The starting design is an 88-residue minibinder with four helices, and it has no reliably predicted way of sitting on its target, a transcription elongation factor GreA/GreB C-terminal domain-containing protein from Candidatus Falkowbacteria.

Target sequence: MNLIEEKEKLIEQLSAILDSKEKEAKKNSKIAQNMANEAEGAMISRYDTFKEEGQYLAGGLKKRHEEIKSQIMVFNKIKNTSLKVNEKVELFSIVNVEFNDGTIEQYFICLVLSGEKVNGKTIISLNTPLGKLLLGKKEGDEFVLKIQNKVREGEIVEIK

Starting design: PSAAEIRMQLNFLYRRVYRRLKGLPRWQERVQRLYNQFQNGEISSLEFAERAIDFIEEVLREAKGVNKEQMRQLLEKARLIREIIRSQ

Backbone model:
């Protein structure tokens, strides 16, 4: 399997995931707006609570849709970046890590969709605590990850 | 630290040393045999730590193609683990 082809496939899959999320958020926002409009004009729905609830929900879903569109804008700016075999943790690196308990995890470094799992890899955005911790590190570098009250010691085993 | 925590640290030390010896199969075989003795209960955590230190020092003196800075970092960690064990 060609590593550059693997990265191209990952980028294509992330684009498809973003498009799917945008369509769903757009649909939900439209449904909520239609419900808010119907409550405003409905003969039997004159309750202030129903109107306020509908407007609040519609506003939140609209904000969610705008957030996903923002991620798409970010992704569109970076998705055509020339791909290579990376020597350090940076955008579009594939990073294999081993934690002191023997757990092995594989990450794909991006700027969007942090936490998403694709082809056995966890997407790690560089703007997250883990992404910031890993950025610029090389094979053999150690890191300490603190999650709530737990501390995990790890090592970067491989960067591709 | 508990005996389990010390064992976890020694297991992690071994895996890192083994990885640093990629491409050096005779060195890898030696540290693997030492680790197997530890895993089988043939030597204690303290004995393993001491022999790992001696092994890493030998690697630093004699091995070609090893990242010396990374191996020195592992030597430091091995020495810290040994002192923790001694303090118990």
């Amino acid at each position: 399997m060609n590593l550059i082809e693997e990265k191209e496939k990952l980028i294509e899959q992330l684009s498809a995931i973003l498009d799917s999320k945008e369509k769903e958020a757009k649909k939900n926002s439209k449904i909520a707006q239609n419900m808010a409009n119907e409550a405003e004009g409905a003969m039997i729905s004159r309750y202030d609570t129903f109107k306020e609830e509908g407007q609040y929900l519609a506003g939140g879903l609209k904000k969610r849709h705008e957030e996903i569109k923002s991620q798409i804008m970010v992704f569109n700016k970076i998705k055509n970046t020339s791909l290579k075999v990376n020597e350090k943790v940076e955008l579009f690196s594939i990073v294999n890590v081993e934690f002191n308990d023997g757990t092995i995890e594989q990450y794909f470094i991006c700027l969007v969709l942090s936490g998403e799992k694709v082809n056995g890899k966890t997407i790690i955005s560089l703007n997250t605590p883990l992404g910031k911790l890993l950025l610029g590190k090389k094979e053999g570098d150690e890191f300490v990850l603190k999650i709530q009250n737990k501390v995990r010691e790890g090592e970067i085993v491989e960067i591709k | 630290p508990s005996a389990a925590e010390i064992r976890m640290q020694l297991n992690f030390l071994y895996r890192r040393v083994y990885r640093r010896l990629k491409g050096l199969p005779r060195w890898q075989e030696r540290v693997q045999r030492l680790y197997n003795q530890f895993q089988n209960g043939e030597i204690s955590s303290l004995e393993f730590a001491e022999r790992a230190i001696d092994f890493i020092e030998e690697v630093l003196r004699e091995a070609k193609g090893v990242n010396k800075e990374q191996m020195r970092q592992l030597l430091e960690k091995a020495r810290l683990i040994r002192e923790i064990i001694r303090s118990q």

Every structure here is computed, and each gain, loss or tie is likewise an estimate, not a measurement. All substitutions are in the binder, and each mutant is built from and compared with the current lead, the best design so far.

In the starting design, Arg20 on helix 1 has no dependable contacts. What is the predicted effect of p.Arg20Lys on binding?

Result: Positive, and this mutant becomes the lead. Lys20 forms salt bridges with target Glu142 and Glu155, rests against Gly140 and hydrogen-bonds to its backbone. Arginine is also positively charged, so the smaller tip of lysine may simply fit better.

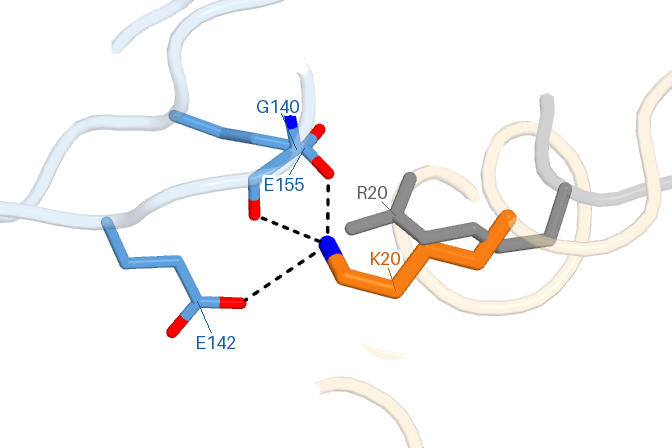
p.Arg20Lys with target Gly140, Glu142 and Glu155, showing the old side chain in gray, the new in orange and target residues in blue. In every panel, a dashed line is a polar contact in that particular model; only those that persist from model to model count as bonds in the text.

Phe12, on helix 1, lies against target Phe99, Asn100, Glu153 and Gly154. Where does the p.Phe12Leu mutant land relative to the current lead?

Result: Far below it, with no credible binding position predicted. Leucine is hydrophobic too, but probably cannot cover this patch as the broad, flat ring does.

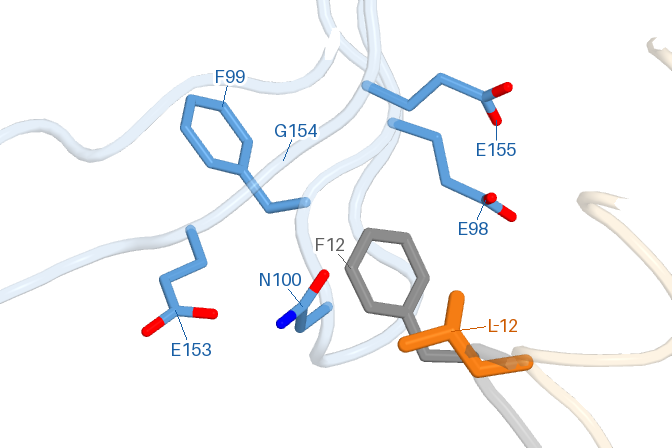
p.Phe12Leu with target Phe99, Asn100, Glu153 and Gly154.

Gln9, on helix 1, only grazes target Asn100 and Glu153. Is binding predicted to be tighter or looser after p.Gln9Glu?

Result: Tighter, and the substitution is kept. Glu9 hydrogen-bonds to target Asn100, while the binder's Lys77 switches its salt bridge from target Glu142 to Glu153. These changes apparently outweigh the cost of placing Glu9 near the like charge of Glu153.

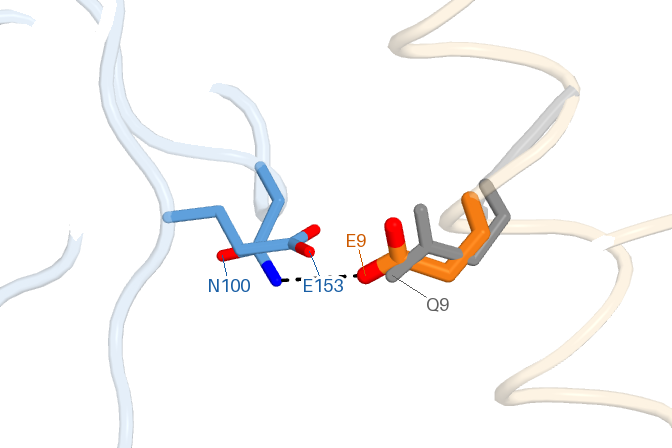
p.Gln9Glu with target Asn100 and Glu153.

Leu21 (helix 1), Asn40 (helix 2) and Ile53 (helix 3) make no lasting contact with the target. Do p.Leu21Phe, p.Asn40Arg and p.Ile53Thr together leave predicted affinity unchanged?

Result: No, it increases, and all three are carried forward. None of the new residues engages the target, and Lys20 loses its contacts with target Gly140 and Glu142. The contacts do not explain the gain, and no single substitution can be credited.

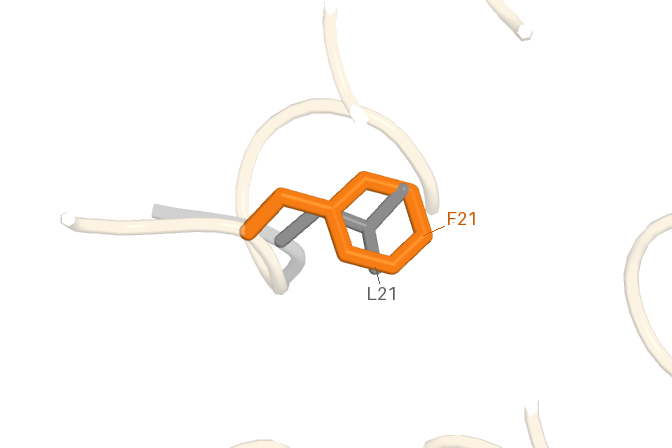
p.Leu21Phe, with no target residue near enough to draw.

Arg26 (helix 2), Val66 (a loop) and Lys68 (helix 4) also lack steady target contacts. Can p.Arg26Glu, p.Val66Ile and p.Lys68Tyr be regarded as beneficial for engaging the target?

Result: Yes, the set is predicted to be beneficial and gives the new lead. The replacements form no steady contacts either, so any effect is presumably indirect, perhaps through the binder's own fold.

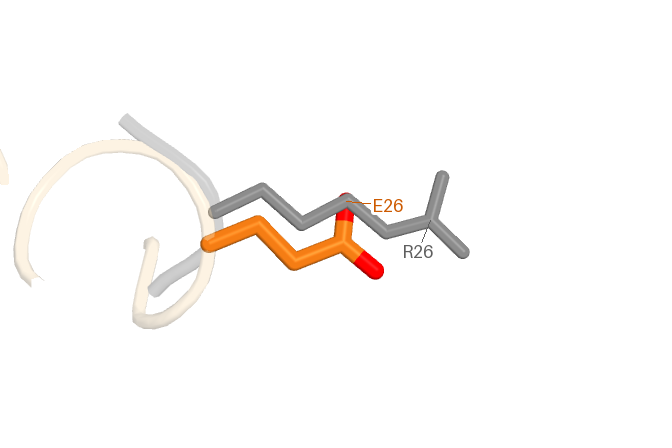
p.Arg26Glu, with no target residue within drawing range.

Lys20 now holds a salt bridge with target Glu155. What effect does p.Lys20Asp have on predicted binding?

Result: Strongly negative, leaving no reliable placement on the target. Aspartate cannot make that salt bridge and is probably repelled by the acidic surface.

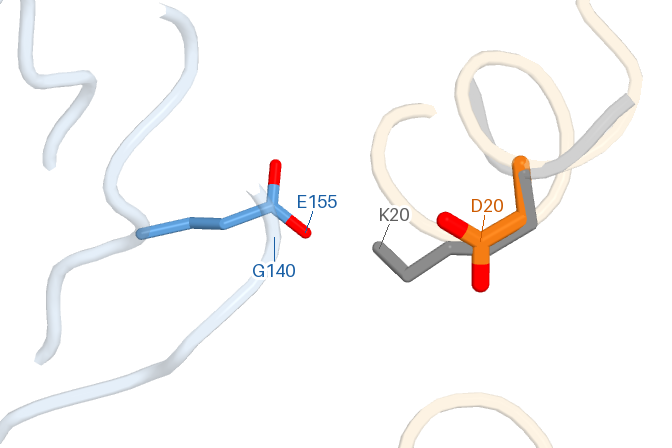
p.Lys20Asp overlaid on the earlier design's pose, with target Gly140 and Glu155.

Gln37 (helix 2), Gln73 and Glu83 (both helix 4) have no regular partners on the target. Where does a mutant with p.Gln37Leu, p.Gln73Val and p.Glu83Asp land against the current lead?

Result: About on par in the prediction, so the lead stays. Val73 just brushes target Glu142 and the other two remain uninvolved, which suggests that these positions matter little to the interface.

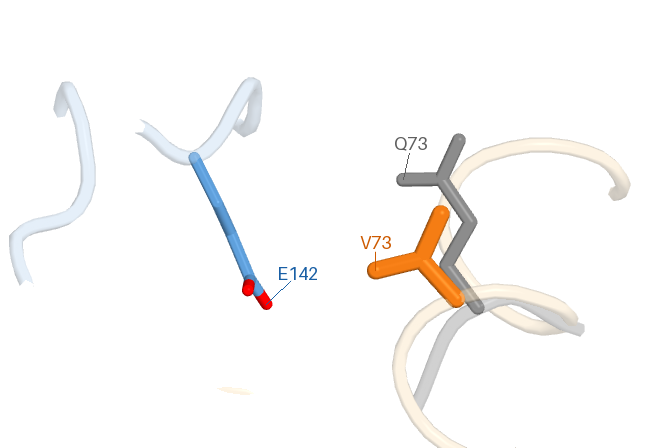
p.Gln73Val with target Glu142.

In the current lead, Phe12 covers target Phe99, Asn100, Glu153, Gly154 and Glu155. Should binding be tighter or looser after p.Phe12Val?

Result: Much looser, by prediction. Val12 reaches only target Asn100, and the binder's Met8 and Glu9 lose their hold on that residue, with Met8 also leaving Asp101. Binder Arg16 gains a hydrogen bond to Asn100, Arg19 leans on Glu155 and Lys22 pairs with Glu139, but these evidently cannot make up for the missing ring.

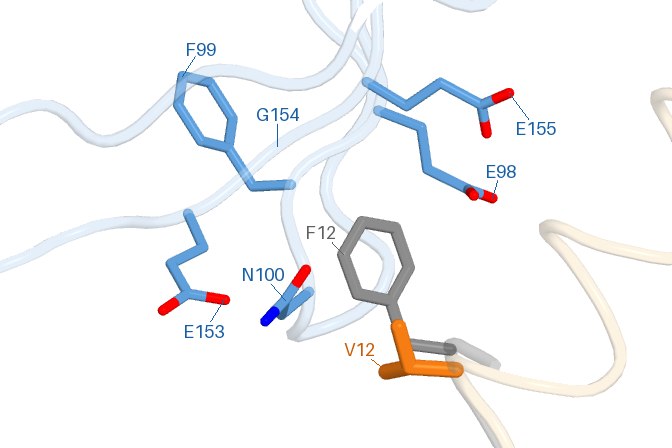
p.Phe12Val with target Phe99, Asn100, Glu153, Gly154 and Glu155.

On helix 1, Met8 rests on target Asn100 and Asp101, Glu9 hydrogen-bonds to Asn100, and Arg19 forms salt bridges with Glu98 and Glu155 while lying against Val157. Does predicted affinity stay intact after p.Met8Ala, p.Glu9Arg and p.Arg19Gly?

Result: No, it drops sharply, and no trustworthy complex emerges. Alanine offers less packing surface, Arg9 reverses a charge, and glycine removes the salt bridges and may weaken the helix. Their shares of the loss cannot be separated.

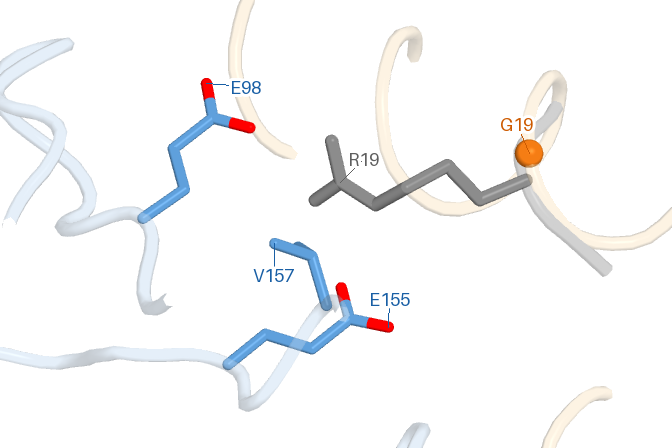
p.Arg19Gly with target Glu98, Glu155 and Val157.

Gln70, on helix 4, sits against target Gly140 and hydrogen-bonds to Asp141 and the backbone of Glu139. Is p.Gln70Arg beneficial when combined with p.Phe12Arg and p.Arg19Asn, which replace the packed ring and the partner of target Glu98 and Glu155?

Result: No, the combination is predicted to be highly detrimental, with no settled binding position. Adding arginines near an acidic surface apparently does not compensate for disturbing the existing contacts.

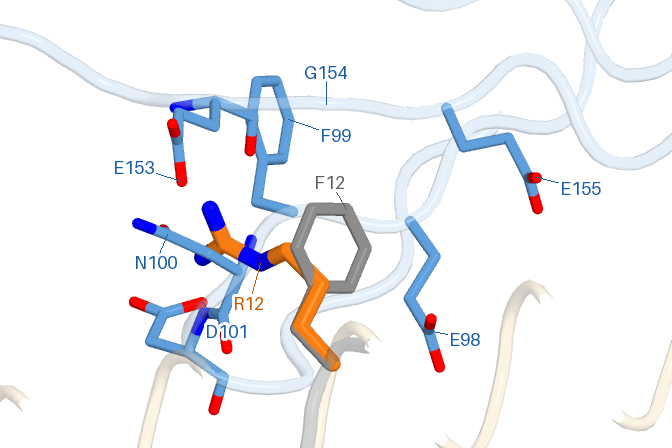
p.Phe12Arg overlaid on the earlier design's pose, with target Glu98, Phe99, Asn100, Glu153 and Glu155.

Arg16 (helix 1) lies along target Glu142 and Glu155, forming a salt bridge with the former, and Lys77 (helix 4) pairs with Glu153. What is the predicted effect of p.Arg16Asn and p.Lys77Met together with p.Phe12Glu at the packed ring?

Result: Severely negative, and the binder cannot be placed with confidence. Removing positive charges while swapping the ring for an acid probably spoils both charge pairing and packing.

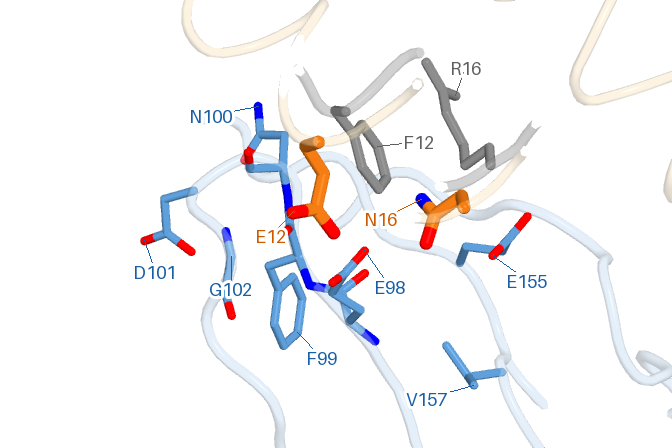
p.Phe12Glu and p.Arg16Asn overlaid on the earlier design's pose, with target Glu98, Phe99, Asn100 and Glu155.

Glu9 hydrogen-bonds to target Asn100, whereas Trp27 (helix 2) and Gly65 (a loop) have no steady target contact. Where do p.Glu9Gln, p.Trp27Tyr and p.Gly65Asp put the design relative to the current lead?

Result: Below it in the prediction. Gln9 hydrogen-bonds to target Glu153 instead of Asn100, and the other new residues stay out of the interface. The loss fits the earlier advantage of glutamate at position 9, though the other substitutions may contribute.

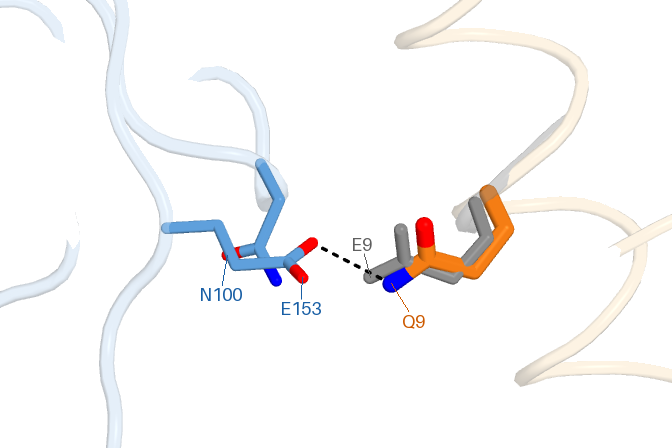
p.Glu9Gln with target Asn100 and Glu153.

Another mutant combines p.Glu9Gln, at that same partner of target Asn100, with p.Glu26Arg and p.Arg40Asn at helix 2 positions outside the interface. Is predicted binding tighter or looser?

Result: Looser. All three positions return to their starting residues, and Gln9 again bonds to target Glu153. The shared substitution points toward position 9, although neither of these mutants isolates it.

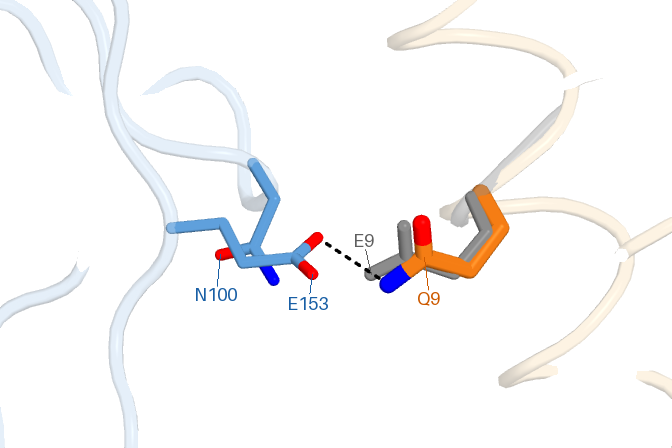
p.Glu9Gln in this mutant, with target Asn100 and Glu153.

Leu74, on helix 4, makes only glancing contact with target Glu142. Does p.Leu74Asn leave predicted affinity intact?

Result: No, affinity drops. Asn74 makes the same marginal contact, so the interface offers no explanation. Leucine may better support the helix or its packing within the binder.

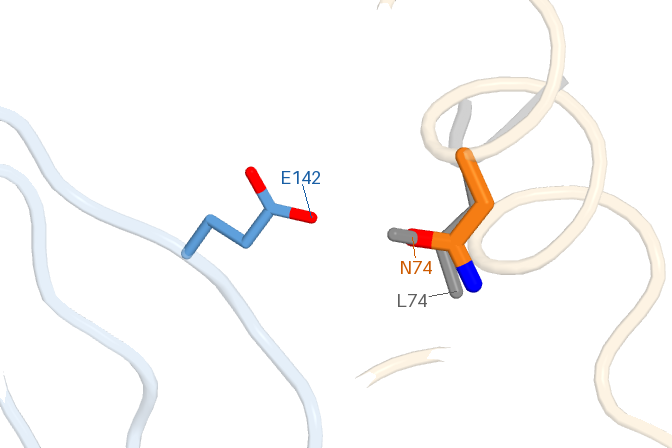
p.Leu74Asn with target Glu142.

Glu9 bonds to target Asn100, Arg19 pairs with Glu98 and Glu155, and Lys77 pairs with Glu153. Can p.Glu9Gln, p.Arg19Glu and p.Lys77Asp together be considered beneficial?

Result: No, they are predicted to be very detrimental, and no convincing complex forms. The charge reversals would turn salt bridges into repulsion, which plausibly explains why this mutant fares worse than the others carrying Gln9.

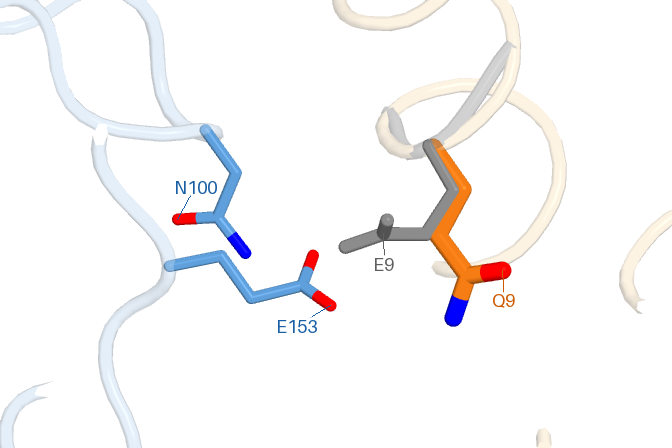
p.Glu9Gln overlaid on the earlier design's pose, with target Asn100 and Glu153.

Met8 lies against target Asn100 and Asp101, Phe12 covers the patch around Phe99 and Gly154, and Lys77 pairs with Glu153. What effect do p.Met8His, p.Phe12Tyr and p.Lys77Arg have on predicted binding?

Result: Strongly negative, with no dependable position on the target. Position 12 stays aromatic and position 77 stays positive, so shape may matter as much as chemical class. Tyrosine's hydroxyl might not fit, but any of the three substitutions could be responsible.

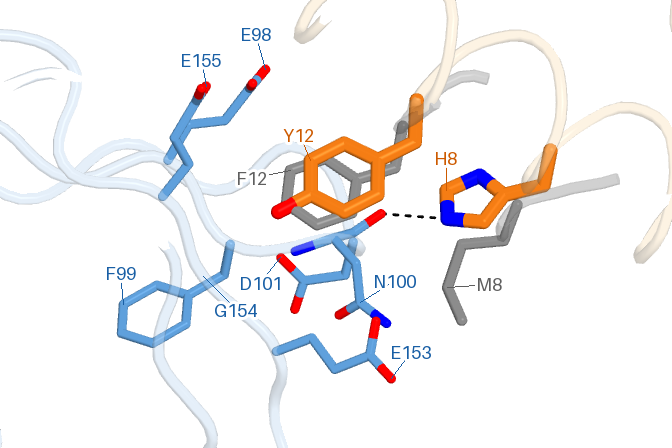
p.Phe12Tyr and p.Met8His with target Phe99, Asn100, Asp101, Glu153 and Gly154.

With p.Phe12His alone, only the ring lying on target Phe99, Asn100 and Glu153 to Glu155 changes. Where does this mutant land relative to the current lead?

Result: Far below it, without a reliable predicted placement. Histidine is flat but smaller and more polar. Together with the leucine and valine mutants, this suggests that the patch needs a ring both large and nonpolar.

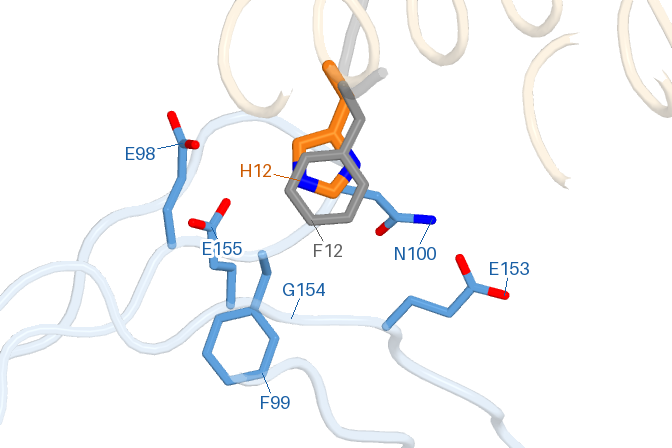
p.Phe12His with target Phe99, Asn100, Glu153, Gly154 and Glu155.

Arg19 bridges target Glu98 and Glu155 and lies against Val157. Is binding expected to be tighter or looser after p.Arg19Leu alone?

Result: Much looser in the prediction, with no credible complex. Leucine might pack against Val157 but cannot pair with the glutamates. A long, positive side chain seems necessary, consistent with the glycine, asparagine and glutamate mutants.

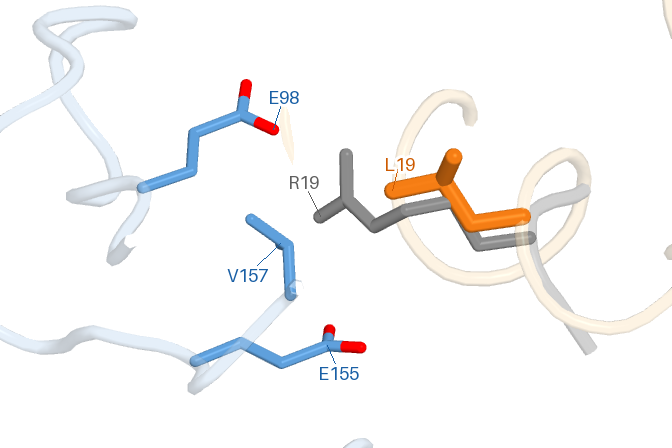
p.Arg19Leu with target Glu98, Glu155 and Val157.

The best design overall carries p.Gln9Glu, p.Arg20Lys, p.Leu21Phe, p.Arg26Glu, p.Asn40Arg, p.Ile53Thr, p.Val66Ile and p.Lys68Tyr. It is predicted to bind far better than the starting design, through a confidently modelled interface.

Final design: PSAAEIRMELNFLYRRVYRKFKGLPEWQERVQRLYNQFQRGEISSLEFAERATDFIEEVLREAKGINYEQMRQLLEKARLIREIIRSQ

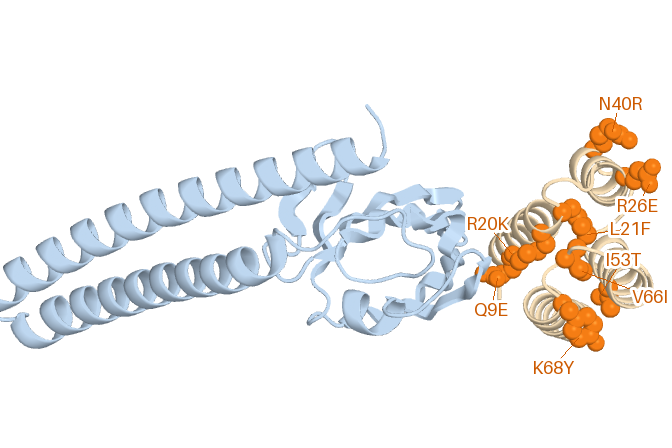
The whole final complex, with the target in pale blue, the binder in pale orange and side chains that differ from the start as orange spheres.

On this acidic surface of strands and loops, the predictions favor a binder whose helix 1 presents a nonpolar ring amid long, positive side chains. Phe12 covers target Phe99, Asn100 and Glu153 to Glu155, Arg19 pairs with target Glu98 and Glu155, and Lys20 also pairs with Glu155. Glutamate is favored over glutamine at position 9, where it hydrogen-bonds to target Asn100.

Other binder residues complete the modelled interface, though none is tested alone. Met8 packs against target Asn100 and Asp101, Arg15 pairs with Glu98 and bonds to the Asn100 backbone, and Arg16 pairs with Glu142. From helix 4, Gln70 supplies hydrogen bonds to target Glu139 and Asp141, and Lys77 pairs with Glu153.

The predictions argue against shrinking Phe12 or making it polar, removing or reversing the positive charges at binder positions 19 and 20, and replacing Leu74 with asparagine, even though it hardly meets the target.